How do you grip a surface that offers a strand edge with backbone groups to pair, greasy aromatic rings to cover and charged side chains that are happy in water? That is the problem posed by this site on tRNA (guanine(46)-N(7))-methyltransferase from an Actinomycetes bacterium. All structures and binding effects here are computed, not measured, and could be mistaken.

The target sequence, possibly a single domain: MAVASLDEVWIFFPDPWPKQREQSRRLLRPEVVAQLAEVLKPGGCIRLATDIEDYWRKSADIIASSGFFAAPTVGRPEWRIETVFEKRGNAAGLPAVDMSFERL

The starting 89-residue minibinder: RKVMVPGQYDAREQIEQGRRLGVDYLIAYGDAAYGRALQRAVLGEPVESVIDPDDPDIRTVVFRADAEVDEEALDRVDEAVERRRERLR

Computed backbone of the complex, before any changes:
Amino acid sequence: MAVASLDEVWIFFPDPWPKQREQSRRLLRPEVVAQLAEVLKPGGCIRLATDIEDYWRKSADIIASSGFFAAPTVGRPEWRIETVFEKRGNAAGLPAVDMSFERL
Amino acid sequence: RKVMVPGQYDAREQIEQGRRLGVDYLIAYGDAAYGRALQRAVLGEPVESVIDPDDPDIRTVVFRADAEVDEEALDRVDEAVERRRERLR
């Protein structure tokens, strides 16, 4: 994709790879975040939704460390529908957290 | 222009949401079984397909959100992911 061609990138319920050994497989890695920063327009954003605290905490740290994104805004967009997977998580006490990171 | 990376869970619902909301591209990210299953569901050539250079089990497949898909094949992707999820619970 071309440099600064995207307005938004949506990452909803990515595979959490919970085992420590597998966490390098998580999508939001430093090299991927750098690529997202390159293709996102200033003023665009990354939107993350996950029910895994370790995932959004570590992802936010990686995104902040890139220097290309503002501090996250927490909040669910009205338009984001609840899938079957999310309904199961809510019933089990595992609600999703929504974050957006503005490209500076 | 918007890009969506649908999760391995509920791929069909995620893709339908993206289409309804006007997403331009979908990026399938995950292990080789997921990537290959999703490629079979898309009824044309993906825009791009990349095997992770550090982990050959991880693939990234990019396709247009308006690409025609085989709905039965997409349901099989969701079933395979659901079985994996159940084993983790």

The binder's first strand pairs with the target strand running from E8 to F12, while its helices, loops and other strands reach the surrounding surface. Every change is made to the binder, and each variant is built on the best design so far and compared with it.

Problem: Is the variant with R20M and R85F predicted to strengthen or weaken binding?

Solution: Neither; predicted binding stays about the same. Position 20, in the binder's first helix, only grazes target I81 with either side chain. In the third helix, R85F gives up packing against target F85, apparently at little cost. The starting design stays.

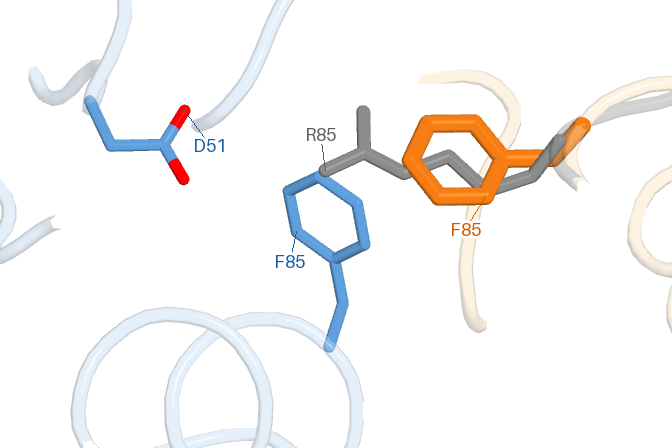
R85F near target D51 and F85, with the old side chain gray, the new one orange and target residues blue. Here and below, any dashes link polar atoms that lie close in one sampled model; the text counts only contacts that most of the models share.

Problem: Does the variant with R1L and R84T outperform the starting design?

Solution: No; predicted performance is on par. The binder's first residue hydrogen-bonds to target D7 and E8 through its backbone, which leucine does too, and it still rests against target L6. R84T, in the third helix, removes a salt bridge to target D15 that seems dispensable.

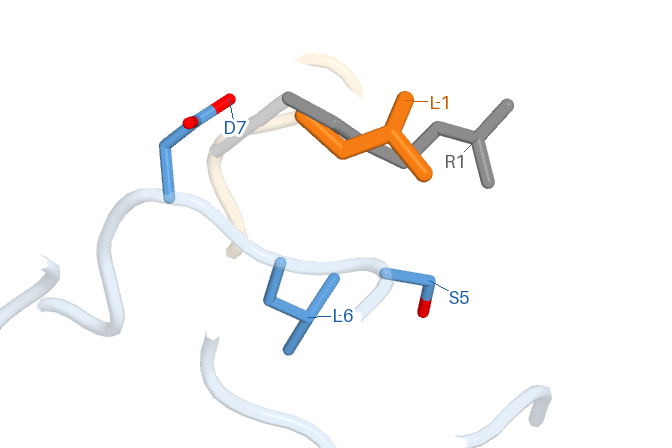
R1L beside target S5, L6 and D7.

Problem: Do R1M and L21S leave binding intact?

Solution: Yes, predicted binding is essentially untouched. Methionine keeps the contacts with target L6 and D7, though not the backbone bond to target E8. In the first helix, the small serine loses target W79 but still reaches target W10. Neither change is carried forward.

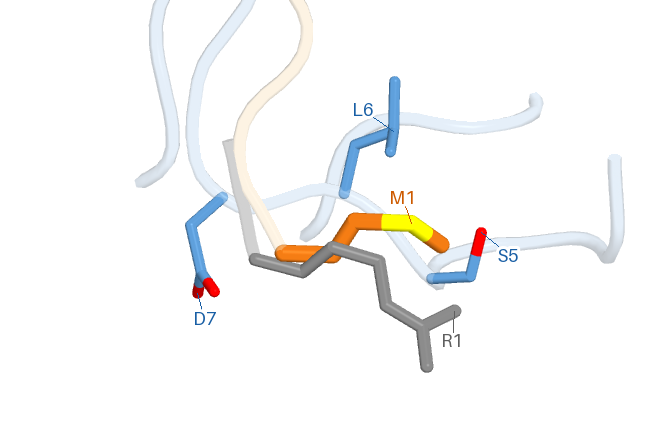
R1M beside target S5, L6 and D7.

Problem: What's the binding outcome of K2N with L21W?

Solution: A predicted reduction. In the first strand, K2N trades packing against target W10 for a hydrogen bond to the backbone of target E8. The new tryptophan adds target R80 and I81 to the leucine's contacts. Losing the lysine's long chain against an aromatic ring may outweigh those gains, but neither change is tested alone.

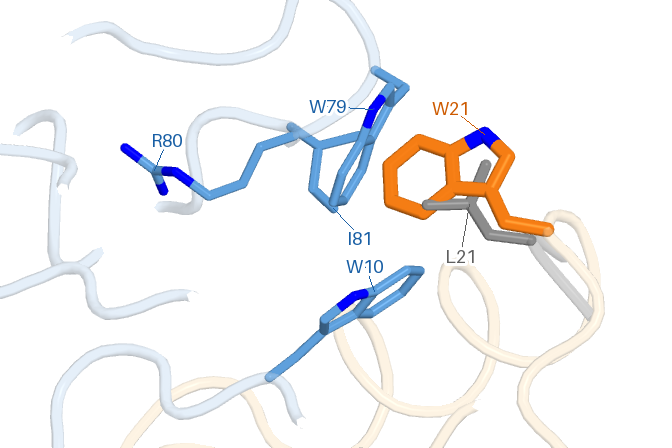
L21W among target W10, W79, R80 and I81.

Problem: Are V3I and Y29T predicted to strengthen or weaken binding?

Solution: They are predicted to weaken it. Isoleucine preserves the strand pairing and adds target V9. In the binder's second strand, Y29 lies against target R25 and L27 and hydrogen-bonds to the target's R25 backbone and R29. Threonine only brushes target L27, making it the likelier cause.

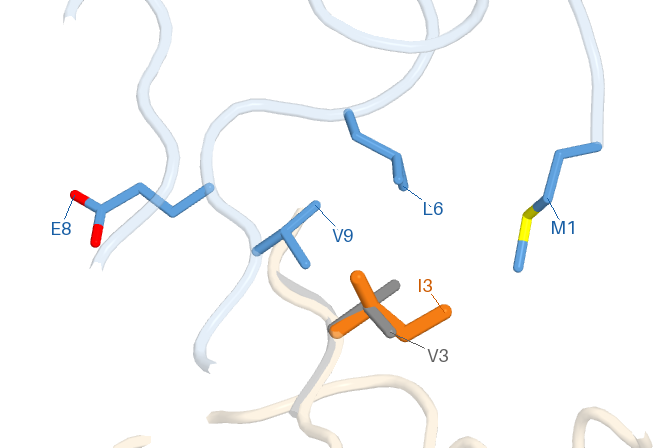
V3I among target M1, L6, E8 and V9.

Problem: Is it correct to say that V5Y with E82R outperforms the best design so far?

Solution: No; the predictions are on par. In the first strand, tyrosine keeps the valine's backbone bond to target W10 and its packing with target I11 and L27, adding target V9. E82R removes the third helix's salt bridge to target R88. The effects may be small, or may cancel.

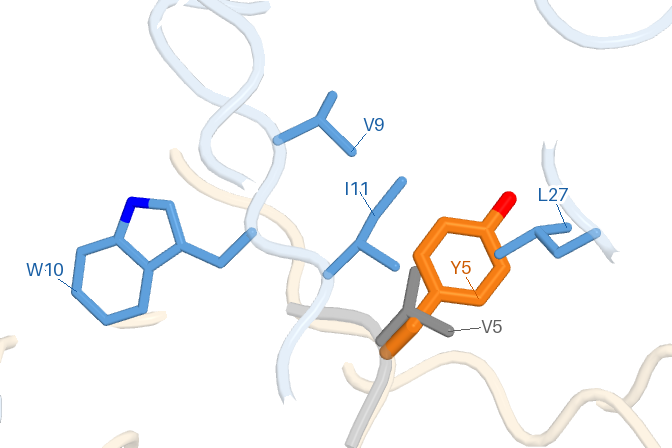
V5Y among target V9, W10, I11 and L27.

Problem: Do L26F and E86Q leave binding intact?

Solution: Yes, and they are predicted to improve it. Neither position, in the second strand and third helix respectively, makes a lasting target contact before or after. Elsewhere, binder Q8 and Y9 gain hydrogen bonds to target D15, and binder E13 replaces D10 against target V84. The effect may be indirect; the contacts don't explain how. Both changes are carried forward.

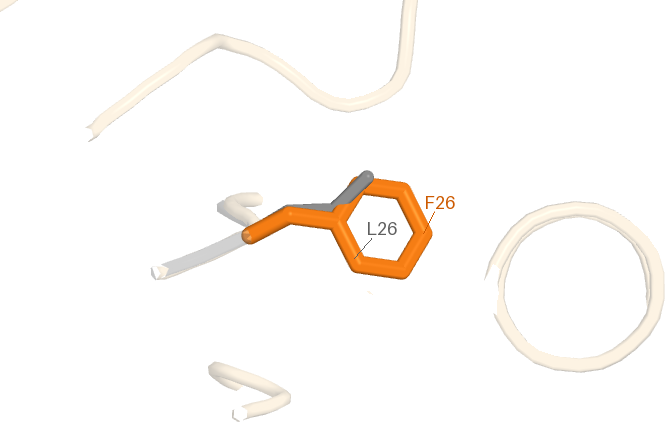
L26F, with no target residue close enough to draw.

Problem: What's the binding outcome of M4L with Y9F?

Solution: No meaningful predicted shift. In the first strand, leucine covers target W10 and F12 as methionine does. In the following loop, Y9F removes the hydroxyl and the hydrogen bond to target D15, but the ring stays against target D15 and F85. Neither change is kept.

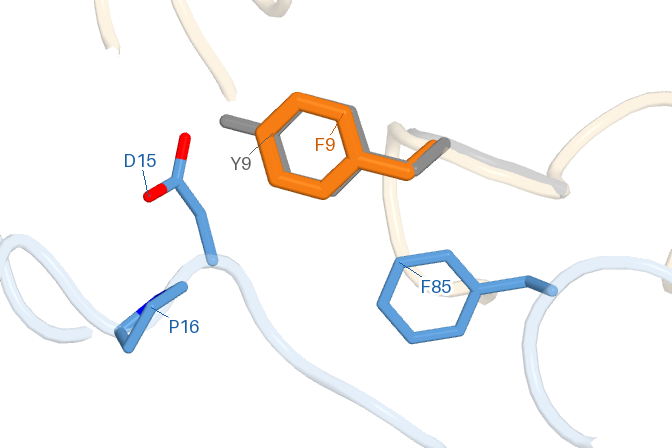
Y9F near target D15, P16 and F85.

Problem: Is the variant with L21M and Y29M predicted to bind more or less strongly?

Solution: It is predicted to bind less strongly. L21M retains both target tryptophans, W10 and W79. Y29M keeps target L27 but loses the contacts with target R25 and R29, suggesting that a greasy chain cannot do the tyrosine's whole job.

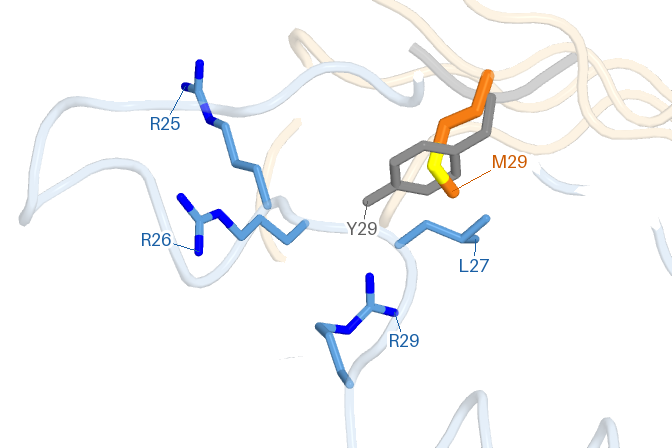
Y29M near target R25, R26, L27 and R29.

Problem: Does L21I with Y29F outperform the best design so far?

Solution: No; it is predicted to underperform. Isoleucine also keeps both target tryptophans. Phenylalanine nestles against target R25, R26 and L27, yet makes neither of the tyrosine's hydrogen bonds. That points to the hydroxyl, although binder I58 also loses target W17.

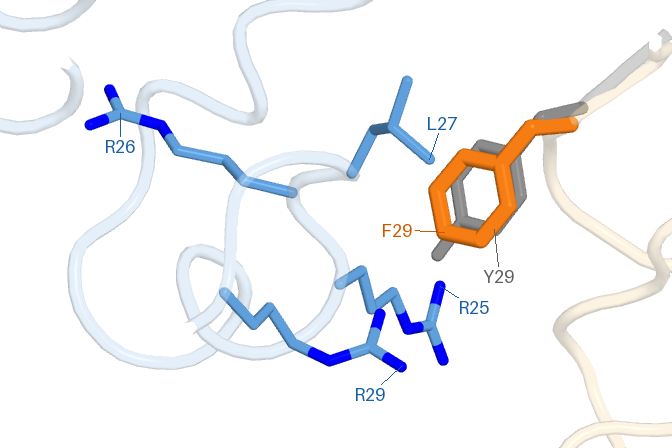
Y29F near target R25, R26, L27 and R29.

Problem: Do K2S and R89L leave binding intact?

Solution: No, they impair predicted binding. Serine still touches target W10, with less side chain to offer. At the binder's tail, R89 forms a salt bridge with target D51 and lies against target F85 and G89; leucine does none of this. Binder Y9 also loses target D15. Either change could be responsible.

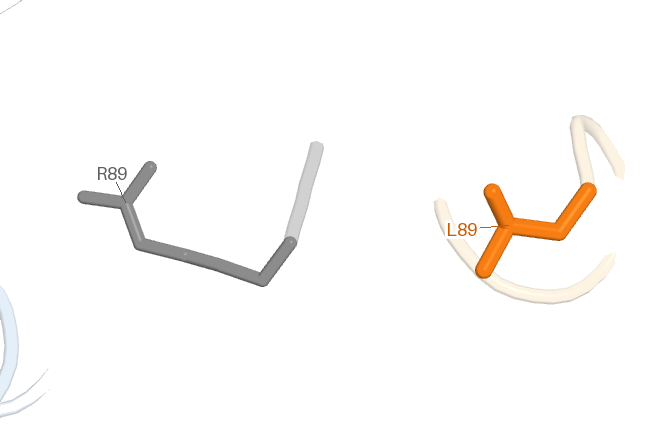
R89L, with the old binder laid onto the new pose and no target residue close enough to draw.

Problem: What's the binding outcome of R85N with R89M?

Solution: No meaningful shift in the prediction. Both positions lose their target contacts, including the salt bridge to target D51, although R85N also removes a positive charge near target R88. That relief may offset the losses, or the tail may matter little, which would implicate K2S in the previous variant.

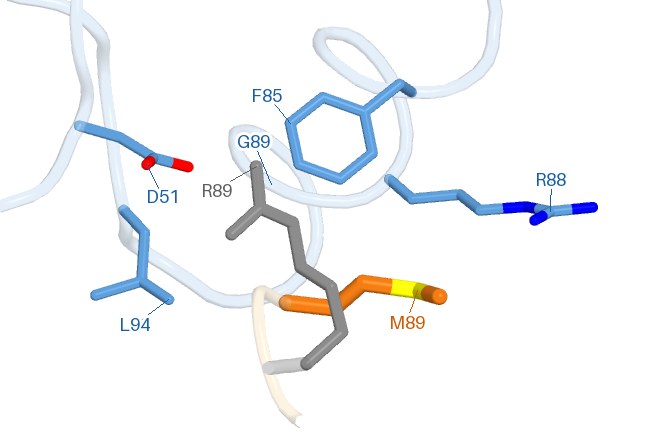
R89M near target D51, F85, R88, G89 and L94.

Problem: Are Y29V and L88M predicted to strengthen or weaken binding?

Solution: They are predicted to weaken it. Valine, short and branched like threonine, only skims target L27 and loses the tyrosine's hydrogen bonds. In the third helix, L88M exchanges packing against target P16 for glancing contacts with target P18 and E22. Both may contribute, but the result fits the other replacements of binder Y29.

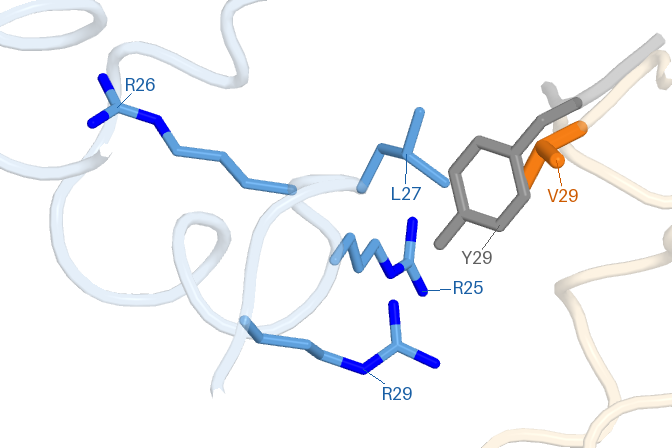
Y29V near target R25, R26, L27 and R29.

Problem: Is it correct to say that E13T with Q17W outperforms the best design so far?

Solution: No; it underperforms in the prediction. On the first helix, tryptophan extends beyond the glutamine's contact with target I81 to reach target F12, W79 and R80. Threonine, however, loses the glutamate's packing with target T83 and V84 and its hydrogen bond to the latter's backbone. A broader footprint apparently fails to compensate.

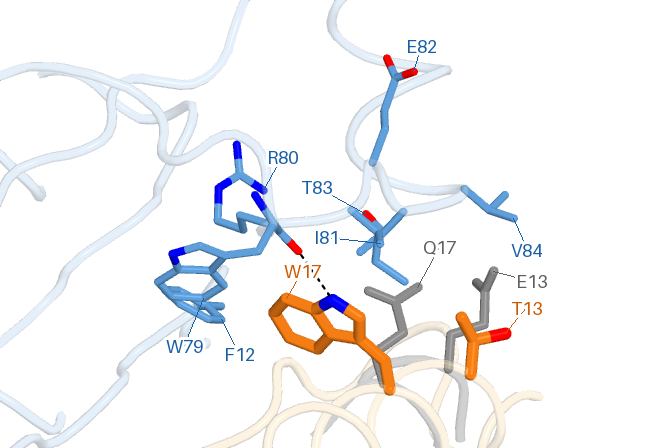
Q17W and E13T near target F12 and the target stretch from W79 to V84.

Problem: Do E13M and Q14G leave binding intact?

Solution: No, predicted binding suffers. Methionine keeps target T83 but loses target V84, including the backbone hydrogen bond. Glycine gives up the glutamine's packing and hydrogen bond with target F12, and may loosen the first helix. Both variants lacking binder E13 also lose the hydrogen bond from binder D10 to target T83, hinting at a shared polar network.

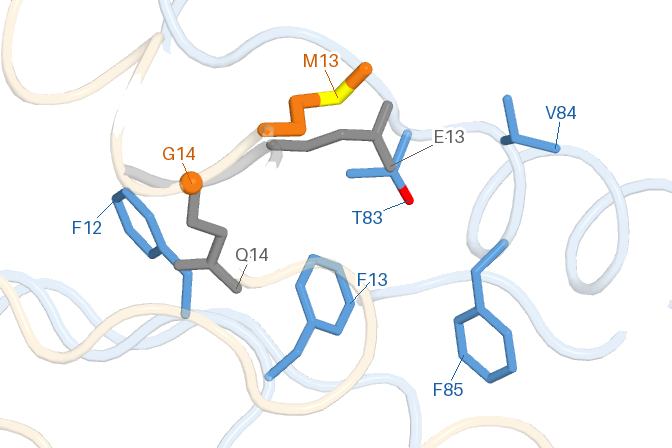
E13M and Q14G near target F12, F13, T83, V84 and F85.

Problem: What's the binding outcome of Q8P with Y9F?

Solution: A large predicted improvement. Both loop residues give up hydrogen bonds to target D15. Proline now rests against that aspartate, while phenylalanine keeps the ring's contacts with target D15 and F85. Since Y9F makes little difference alongside M4L, the proline or the combination probably matters, perhaps by holding the loop in a suitable shape. Both changes are carried forward.

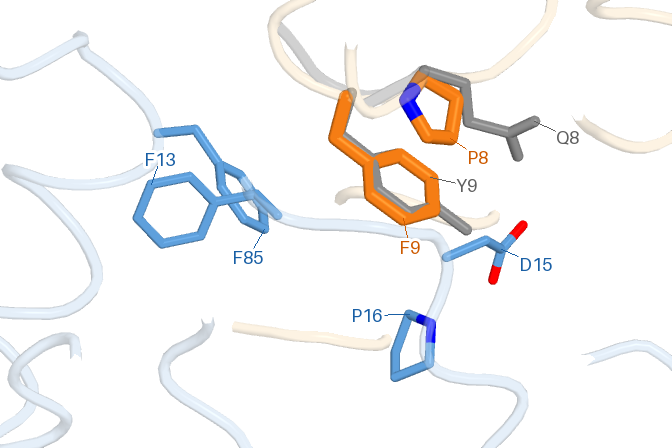
Y9F and Q8P near target F13, D15, P16 and F85.

Problem: Are D31G and V62P predicted to strengthen or weaken binding?

Solution: They are predicted to strengthen it. D31G, in the second strand, reduces contact with target W17, and binder position 62, in the third strand, has no lasting target contact either way. Elsewhere, binder Q17 gains a hydrogen bond to the backbone of target I81, binder Y29 reaches target R26, and binder I51 meets target L27, while binder Q14 loses its hydrogen bond to target F12. The fold may be settling differently. Both changes are kept.

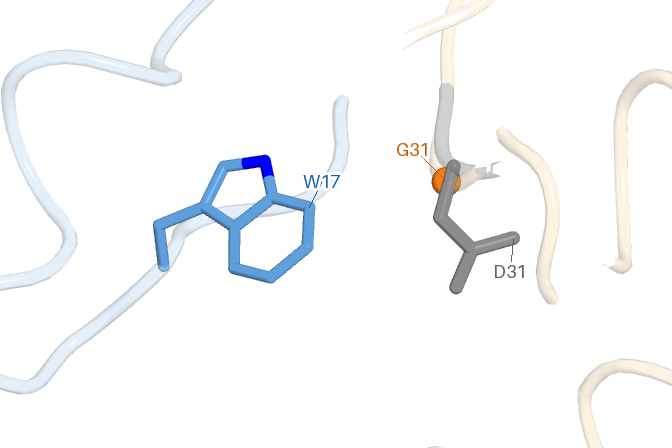
D31G beside target W17.

Problem: Does G7W with R20F outperform the best design so far?

Solution: No; it is predicted to do far worse. The variant cannot be placed reliably on the target, so its contacts are unknown. Binder G7 makes a backbone hydrogen bond with target F12, and such a close approach may leave no room for tryptophan. Binder R20 only grazes target I81 and tolerates methionine in an earlier variant, making R20F the less likely cause.

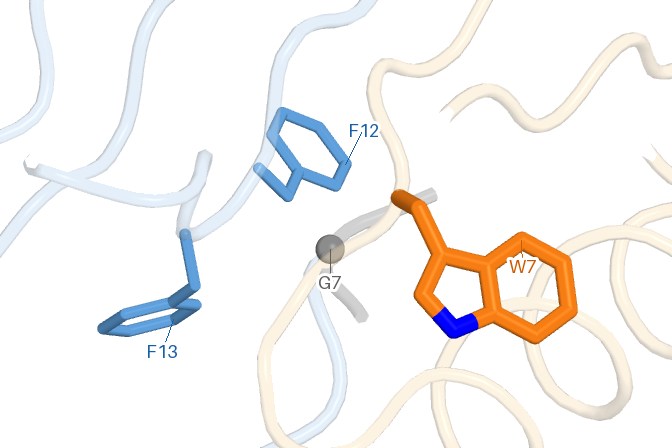
G7W near target F12 and F13, with the variant laid onto the earlier design's pose.

Problem: Do V3W and D52S leave binding intact?

Solution: Yes, predicted binding is essentially unchanged. Tryptophan keeps the valine's backbone bonds and its packing with target M1 and L6, so this strand position appears to have room. Binder loop position 52 remains at the fringe of target R29 and Q35. The backbone of target F12 loses its bond to binder G7 and gains one from binder Q14. Neither change is kept.

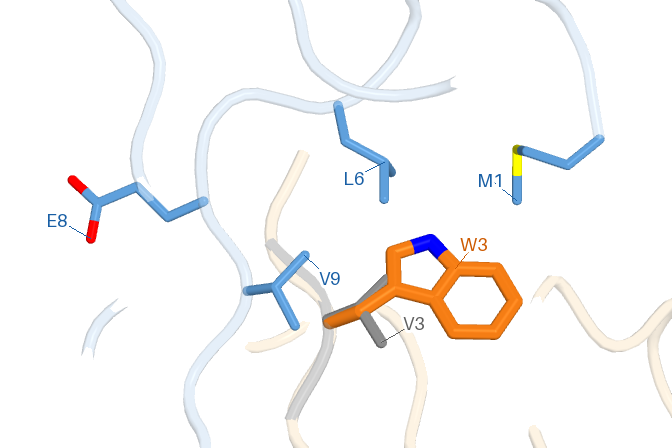
V3W among target M1, L6, E8 and V9.

The best design overall carries Q8P, Y9F, L26F, D31G, V62P and E86Q. It is predicted to bind far better than the start, and its modelled interface is confident.

Its sequence: RKVMVPGPFDAREQIEQGRRLGVDYFIAYGGAAYGRALQRAVLGEPVESVIDPDDPDIRTVPFRADAEVDEEALDRVDEAVERRRQRLR

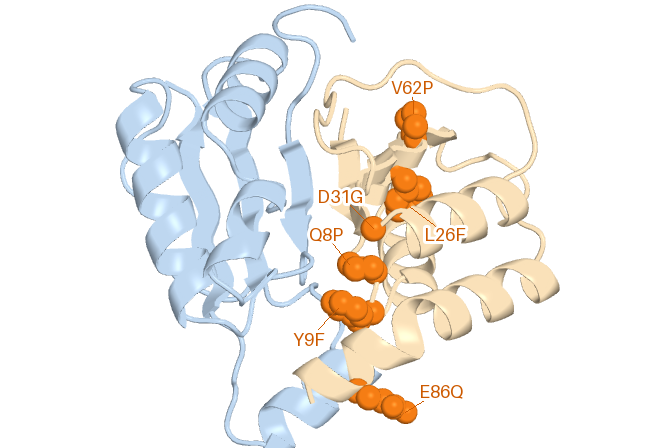
The final complex, with the target pale blue, the binder pale orange and side chains that differ from the start as orange spheres.

So what does this target want? The predictions favor a binder strand paired with target E8 to F12, with hydrophobic side chains at binder positions 3 to 5, where size is negotiable. They favor lysine at binder position 2 against target W10, then a loop with glycine at 7, proline at 8 and phenylalanine at 9.

Two polar anchors also appear to carry the interface: binder Y29, whose ring and hydroxyl serve target R25 to R29, and binder E13, which works beside D10 at target T83 to F85. Every variant replacing binder K2, E13 or Y29 is predicted to bind worse, though always with a second change present. Avoid those replacements, and avoid bulk at binder position 7. The third helix's salt bridges look expendable, and extra contacts from larger rings guarantee nothing. The predictions instead favor keeping the anchors while adjusting the loop and fold that hold them.